# Editing a nanobody against YoeB

The target is the putative mRNA interferase YoeB from Bacteroidota.

Target sequence: MIFEIDYTFEALEDIEKLKNTGNKVVLKKLFSLIQELKHHPETGTGKPERLKHYQQNTWSRRIDKKNRLVYLIDGTKIVVTILGAYGHYGDK

Starting nanobody, numbered sequentially rather than by an antibody scheme: QVQLVESGGGLVQAGGSLRLSCAASGFTVPPNVVAWYRQAPGKQRELVAAIYRGGSQRYADFVKGRFTISRGNAKNTVYLQMNSLSVEDTAVYYCATLMGGSEDDIGLYWGQGTQVTVSS

Predicted complex (target, then binder):
Amino acid sequence: MIFEIDYTFEALEDIEKLKNTGNKVVLKKLFSLIQELKHHPETGTGKPERLKHYQQNTWSRRIDKKNRLVYLIDGTKIVVTILGAYGHYGDK
Amino acid sequence: QVQLVESGGGLVQAGGSLRLSCAASGFTVPPNVVAWYRQAPGKQRELVAAIYRGGSQRYADFVKGRFTISRGNAKNTVYLQMNSLSVEDTAVYYCATLMGGSEDDIGLYWGQGTQVTVSS
Repeated sequence: MIFEIDYTFEALEDIEKLKNTGNKVVLKKLFSLIQELKHHPETGTGKPERLKHYQQNTWSRRIDKKNRLVYLIDGTKIVVTILGAYGHYGDK
Repeated sequence: QVQLVESGGGLVQAGGSLRLSCAASGFTVPPNVVAWYRQAPGKQRELVAAIYRGGSQRYADFVKGRFTISRGNAKNTVYLQMNSLSVEDTAVYYCATLMGGSEDDIGLYWGQGTQVTVSS
């Protein structure tokens, strides 16, 4: 099963922020995580974690020490929506 | 090497229409997203519209149904149809793409921009 990846406006802005830092290691990790989400969105690297305070099927993975990838899994439509990629989304 | 070329900008009277084109080359696979951004003098660049590889579309709130993003029959062209233009739409319009081709390609790639000027 291969998931289609969708992005919110906020997620696109977050990716631009990461690119503007010039940190290619972070960008390579982000790419690697997105490739994993296409195939196995609930398992893999970056310590996948279901975010219990969201009602929808929302997950987090670590990009690095400072940044989290937050995404919504829709198993019916076979789509993963990236919600954020910069900082700790929806908290600090 | 990925290249994005915008065209279709120009001078138009308020209430008028323009169709912007973004021609893309150098892709080995279709990009995950193609977006239009704009930047007015003295303002930050802002997202206008995006179209995803799966066909879904998203628009900024200020668009309010006036603009439509679409793909052309050729895979490498994305359009922005802009109707009911006002002076506030005056800006340089950029297309951008989010690559999904390789580890080194993640991120937004930008065209050089095309000027849109709306006169009252």

All structures here are predictions, and each binding outcome is computed from them rather than measured.

1. What happens when the nanobody takes Val33 to Leu in CDR1 and Glu103 to Trp in CDR3? The predicted chance of binding stays about the same, so the start remains the running best. Neither design settles reliably on the target, leaving no contacts to interpret.

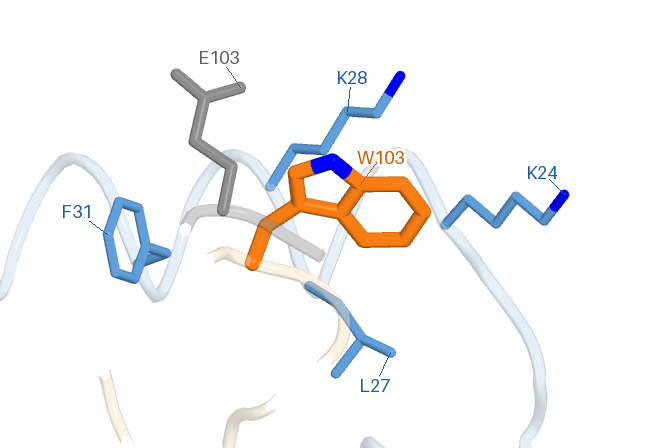
Glu103 to Trp, with the old side chain in gray, the new in orange, and target Lys24, Leu27, Lys28 and Phe31 in blue. Dashes in these pictures mark polar contacts in a single prediction; only those that persist from model to model count as bonds in the text.

2. How do Ala50 to Met, Tyr52 to Trp and Arg58 to Lys fare in CDR2? Together they are expected to hurt. The binder's placement remains uncertain, so contacts cannot say why.

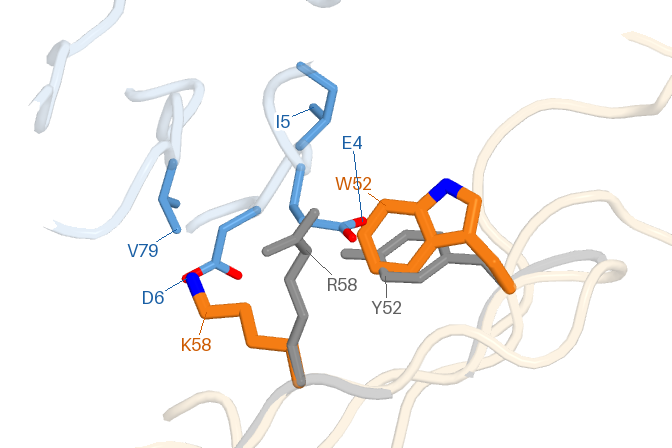
Tyr52 to Trp and Arg58 to Lys near target Glu4, Ile5, Asp6 and Val79, with the old binder laid onto the new pose.

3. What about Arg53 to His and Gly54 to Pro in CDR2, with Leu98 to Arg in CDR3? By the model, this mutant is less likely to bind. It relocates a positive charge and constrains the backbone, but has no dependable pose to explain the result.

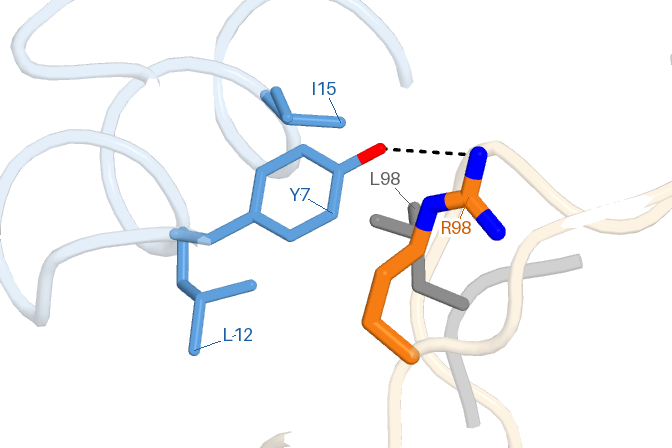
Leu98 to Arg beside target Tyr7, Leu12 and Ile15.

4. What comes of Ala50 to Phe in CDR2, plus Ser102 to Val and Gly107 to Asp in CDR3? Binding becomes less likely in the model, and the start stays. Again, the pose is too uncertain to offer a reason.

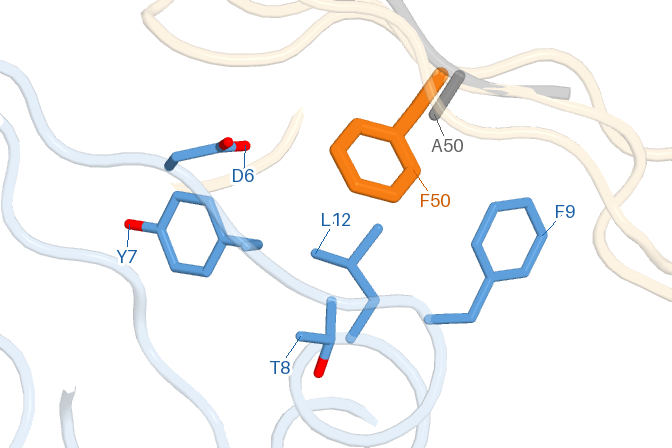
Ala50 to Phe with target Asp6, Tyr7, Thr8, Phe9 and Leu12.

5. How does CDR3 respond to Asp104 to Gly and Asp105 to Glu? The mutant is far more likely to bind, by the model, and becomes the running best. A well-defined pose appears, with Glu105 resting against target Leu27 and Gly104 grazing Leu27, Lys28 and Phe31 on the same target helix. Removing a charge and lengthening its neighbor may let the loop settle there, though neither edit can be credited alone.

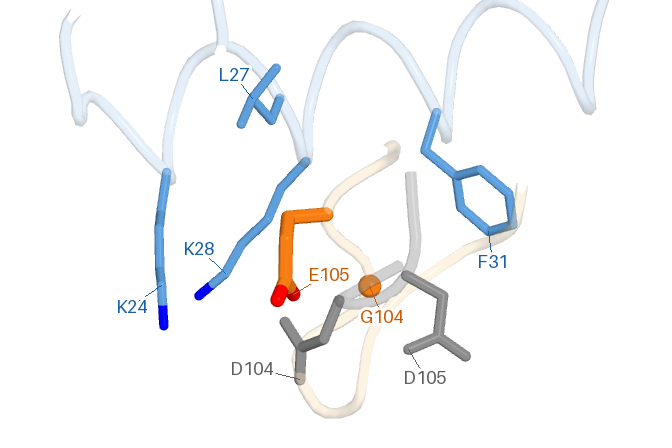
Asp104 to Gly and Asp105 to Glu beside target Lys24, Leu27, Lys28 and Phe31.

6. What do Gly101 to Ser and Gly107 to Glu do in that loop? They are expected to help, and both carry forward. Position 101 makes no lasting contact either way, while the previously unengaged position 107 now forms a salt bridge with target Lys19, a plausible source of the gain. Elsewhere, binder Arg45 pairs with target Glu16, and binder Glu105 settles against target Lys24 and Lys28, which lose their salt bridges to binder Glu103.

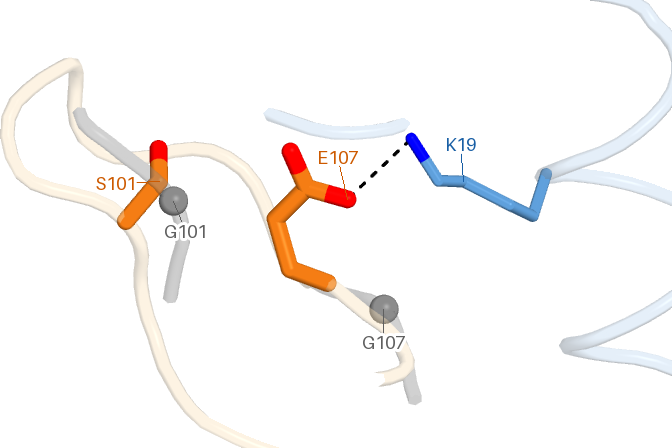
Gly107 to Glu and Gly101 to Ser, with target Lys19.

7. Where do Tyr52 to Arg and Glu105 to Trp lead? The model makes binding much less likely. Tyr52 lies against target Asp6 and Tyr7 and hydrogen-bonds to the latter's backbone; arginine trades this for a salt bridge to Asp6. Trp105 still covers target Lys24, Leu27 and Lys28 but cannot pair with Lys24's charge. That loss may matter, as may the broken bridge from binder Arg45 to target Glu16.

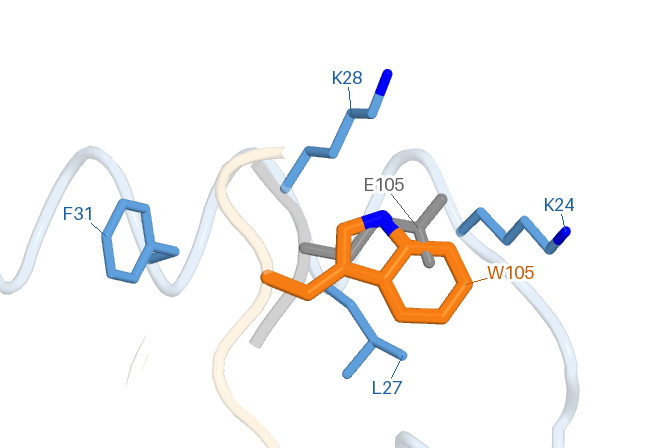
Glu105 to Trp among target Lys24, Leu27, Lys28 and Phe31.

8. What if Asn32 to Glu in CDR1 joins Ile106 to Val and Glu107 to Gln? These edits are expected to hurt badly. Position 32 turns a faint contact with target Lys38 into a salt bridge, but neutral Gln107 gives up the bridge to target Lys19. The shorter Val106 keeps target Leu30 and Phe31 while losing packing against Ile15 and Leu27. The CDR3 losses probably outweigh the new charge pair.

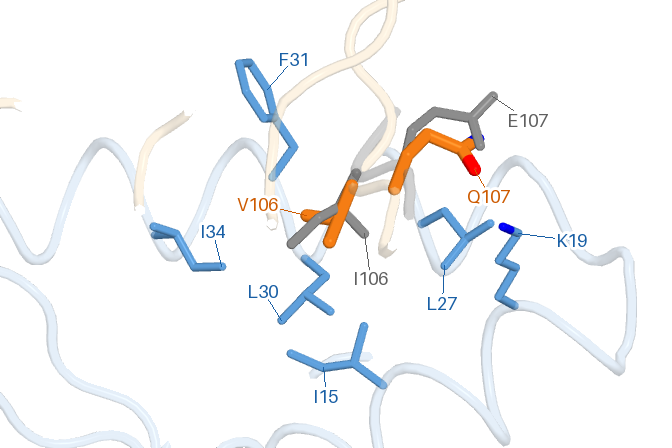
Ile106 to Val and Glu107 to Gln near target Ile15, Lys19, Leu27, Leu30 and Phe31.

9. How do Gly100 to Leu and Glu103 to Asp play out in CDR3? This mutant is far less likely to bind, by the model. Leu100 presses on target Phe31, which glycine only brushed, while position 103 still skims target Lys28. The pose shifts, perhaps to accommodate leucine, and the binder loses Arg45's bridge to target Glu16 and Leu47's packing against target Leu12.

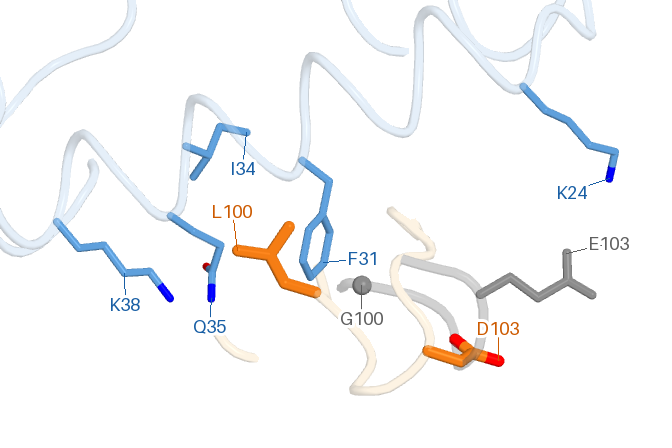
Gly100 to Leu and Glu103 to Asp with target Lys24, Phe31, Ile34 and Lys38.

10. What does Tyr52 to Arg do alongside Ile106 to Leu? Little change is predicted, and the running best stands. Arg52 gives up the backbone bond to target Tyr7 but pairs with Asp6 and lies against Thr8 and Phe9. Leu106 keeps isoleucine's contacts except its packing against target Leu27. Gains in CDR2 may offset the contacts lost by framework residues Arg45 and Leu47.

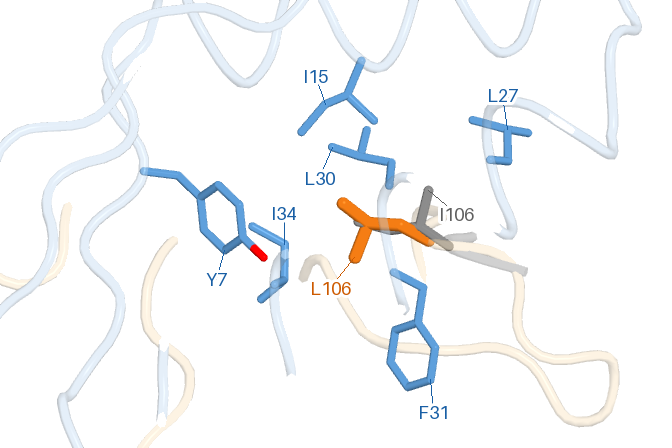
Ile106 to Leu among target Ile15, Leu27, Leu30 and Phe31.

11. What follows from Leu98 to Ser and Gly100 to Tyr? The pair is expected to hurt greatly. Leu98 had packed against target Tyr7 and Ile15, with Gly100 just reaching target Phe31; now no reliable pose remains. Lost hydrophobic contact, crowding at position 100, or both could be responsible.

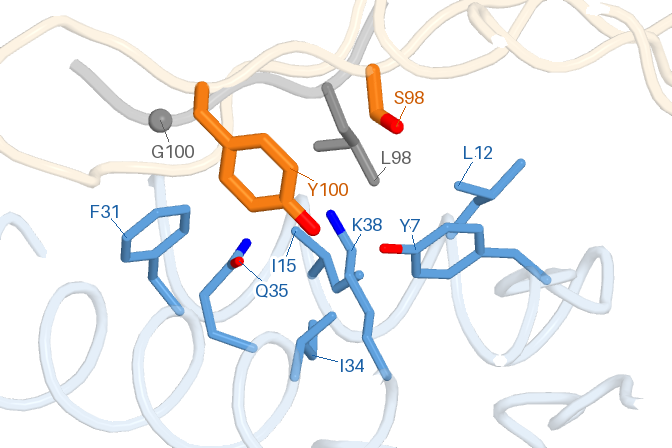
Gly100 to Tyr and Leu98 to Ser near target Tyr7, Ile15 and Phe31.

12. How about Tyr52 to Gln, Gly54 to Ser and Leu108 to Phe? By the model, the mutant is more likely to bind, making it the running best. Gln52 retains contact with target Asp6 and the bond to Tyr7's backbone. Where glycine only grazed target Glu4, Ser54 packs against it and hydrogen-bonds to Asp6, which loses its bonds to binder Ser56 and Arg58. In CDR3, Phe108 extends leucine's contact with target Glu16 to Ile15 and Lys19. Both the added hydroxyl and the broader ring may contribute.

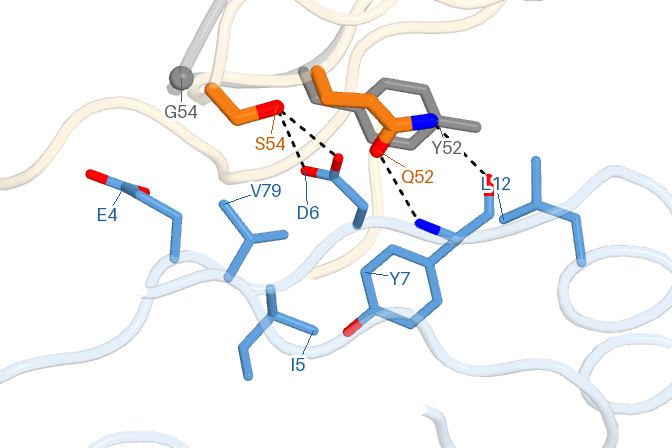
Tyr52 to Gln and Gly54 to Ser beside target Glu4, Ile5, Asp6 and Tyr7.

13. What is the effect of Asn32 to Lys, Arg58 to Tyr and Gly100 to Ile? The predicted likelihood of binding falls sharply. Lys32 swaps a hydrogen bond to target Glu4 for a salt bridge but leaves Ile5. Tyr58 lies against target Tyr7 and Thr8, losing arginine's bond to the Tyr7 backbone and its contact with Phe9. Ile100 leans on target Phe31, yet that extra packing apparently cannot compensate.

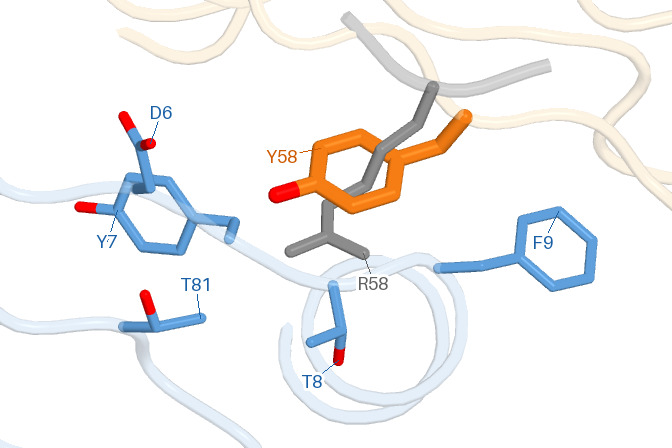
Arg58 to Tyr with target Asp6, Tyr7, Thr8 and Phe9.

14. How does the binder take Ile106 to Trp and Glu107 to Trp? It is much less likely to bind, by the model. Trp106 keeps isoleucine's hydrophobic partners and adds target Ile34, while Trp107 loses the bridge to target Lys19 and finds no stable replacement. Binder Asn32, Val33 and Leu47 also shed contacts, suggesting that the added bulk disturbs the wider fit.

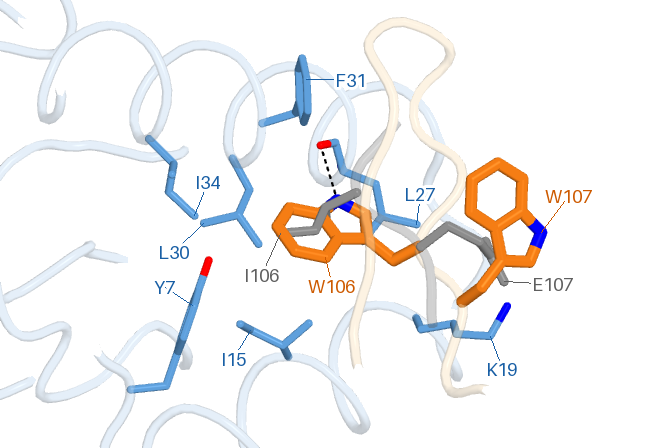
Ile106 to Trp and Glu107 to Trp near target Ile15, Lys19, Leu27, Phe31 and Ile34.

15. What happens with Ala35 to Tyr, Tyr59 to Leu and Phe108 to Gln, one in each CDR? They are expected to hurt. The binder adopts another pose, where Tyr35 meets target Phe9 instead of skimming Leu12, and Leu59 loses a faint contact with Phe9. Gln108 abandons target Ile15, Glu16 and Lys19, perhaps because a polar amide substitutes poorly for the ring.

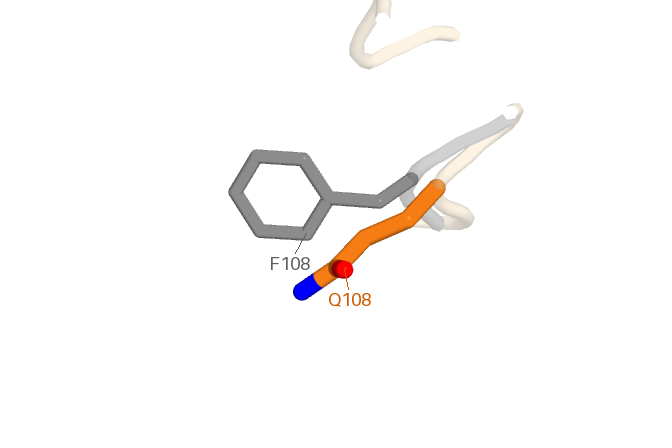
Phe108 to Gln, with the old binder laid onto the new pose and no target residue close enough to draw.

16. What do Leu98 to His and Gly104 to Asp bring? The model finds this mutant less likely to bind. In a changed pose, His98 contacts target Leu12 instead of Tyr7 and Ile15. Asp104 brushes only target Phe31, where glycine also reached Leu27 and Lys28. Added polarity may suit these largely hydrophobic surfaces poorly.

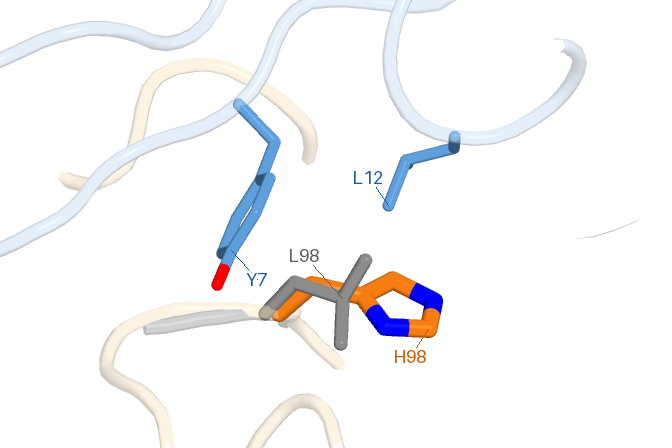
Leu98 to His near target Tyr7 and Leu12, with the old binder laid onto the new pose.

17. How do Gln52 to Arg, Met99 to Gln and Ile106 to Leu combine? The set is expected to hurt and is not kept. Arg52 pairs with target Glu4 and reaches Val79 but drops the bond to Tyr7's backbone. Leu106 again loses packing against target Leu27, and position 99 has no persistent contact before or after. Since Arg52 and Leu106 were tolerated in mutant 10, these contacts only partly explain the decline.

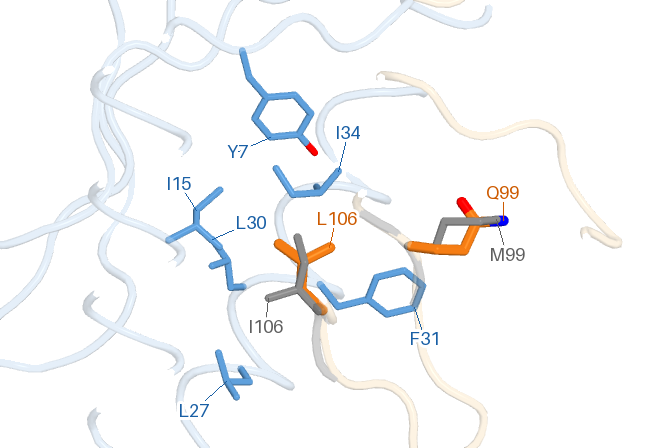
Ile106 to Leu and Met99 to Gln with target Ile15, Leu27, Leu30 and Phe31.

The best design overall is mutant 12, which is predicted to be far more likely to bind than the start. It carries Tyr52 to Gln, Gly54 to Ser, Gly101 to Ser, Asp104 to Gly, Asp105 to Glu, Gly107 to Glu and Leu108 to Phe.

Final sequence: QVQLVESGGGLVQAGGSLRLSCAASGFTVPPNVVAWYRQAPGKQRELVAAIQRSGSQRYADFVKGRFTISRGNAKNTVYLQMNSLSVEDTAVYYCATLMGSSEGEIEFYWGQGTQVTVSS

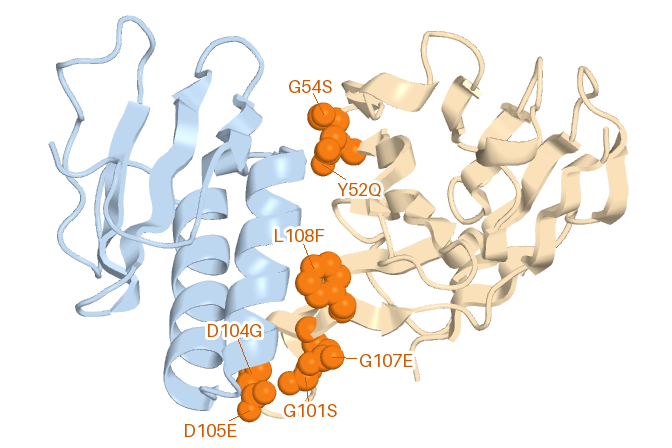
The final complex, with the target in pale blue, the binder in pale orange and side chains that differ from the start as orange spheres.

Against YoeB's helices, the predictions favor a CDR3 that combines hydrophobic packing with well-placed acids. Binder Leu98 covers target Tyr7 and Ile15, while binder Phe108 spans target Ile15, Glu16 and Lys19. A medium aliphatic side chain at binder position 106 fits among target Ile15, Leu27, Leu30 and Phe31, with a backbone hydrogen bond to Leu27. On either side, binder Glu105 and Glu107 pair with target Lys24 and Lys19.

Along the target's strand from Glu4 to Tyr7, the predictions favor polar partners: binder Asn32, Gln52, Arg53, Ser54 and Arg58. The framework contributes too, through Arg45's salt bridge to target Glu16 and Leu47's packing against target Phe9, Leu12 and Glu13.

The predictions disfavor designs that put bulk at binder position 100, make 98 or 108 polar, restore aspartate at 104, remove the charge at 105 or 107, or place valine or tryptophan at 106. Because every edit came with others, each of these preferences remains an inference.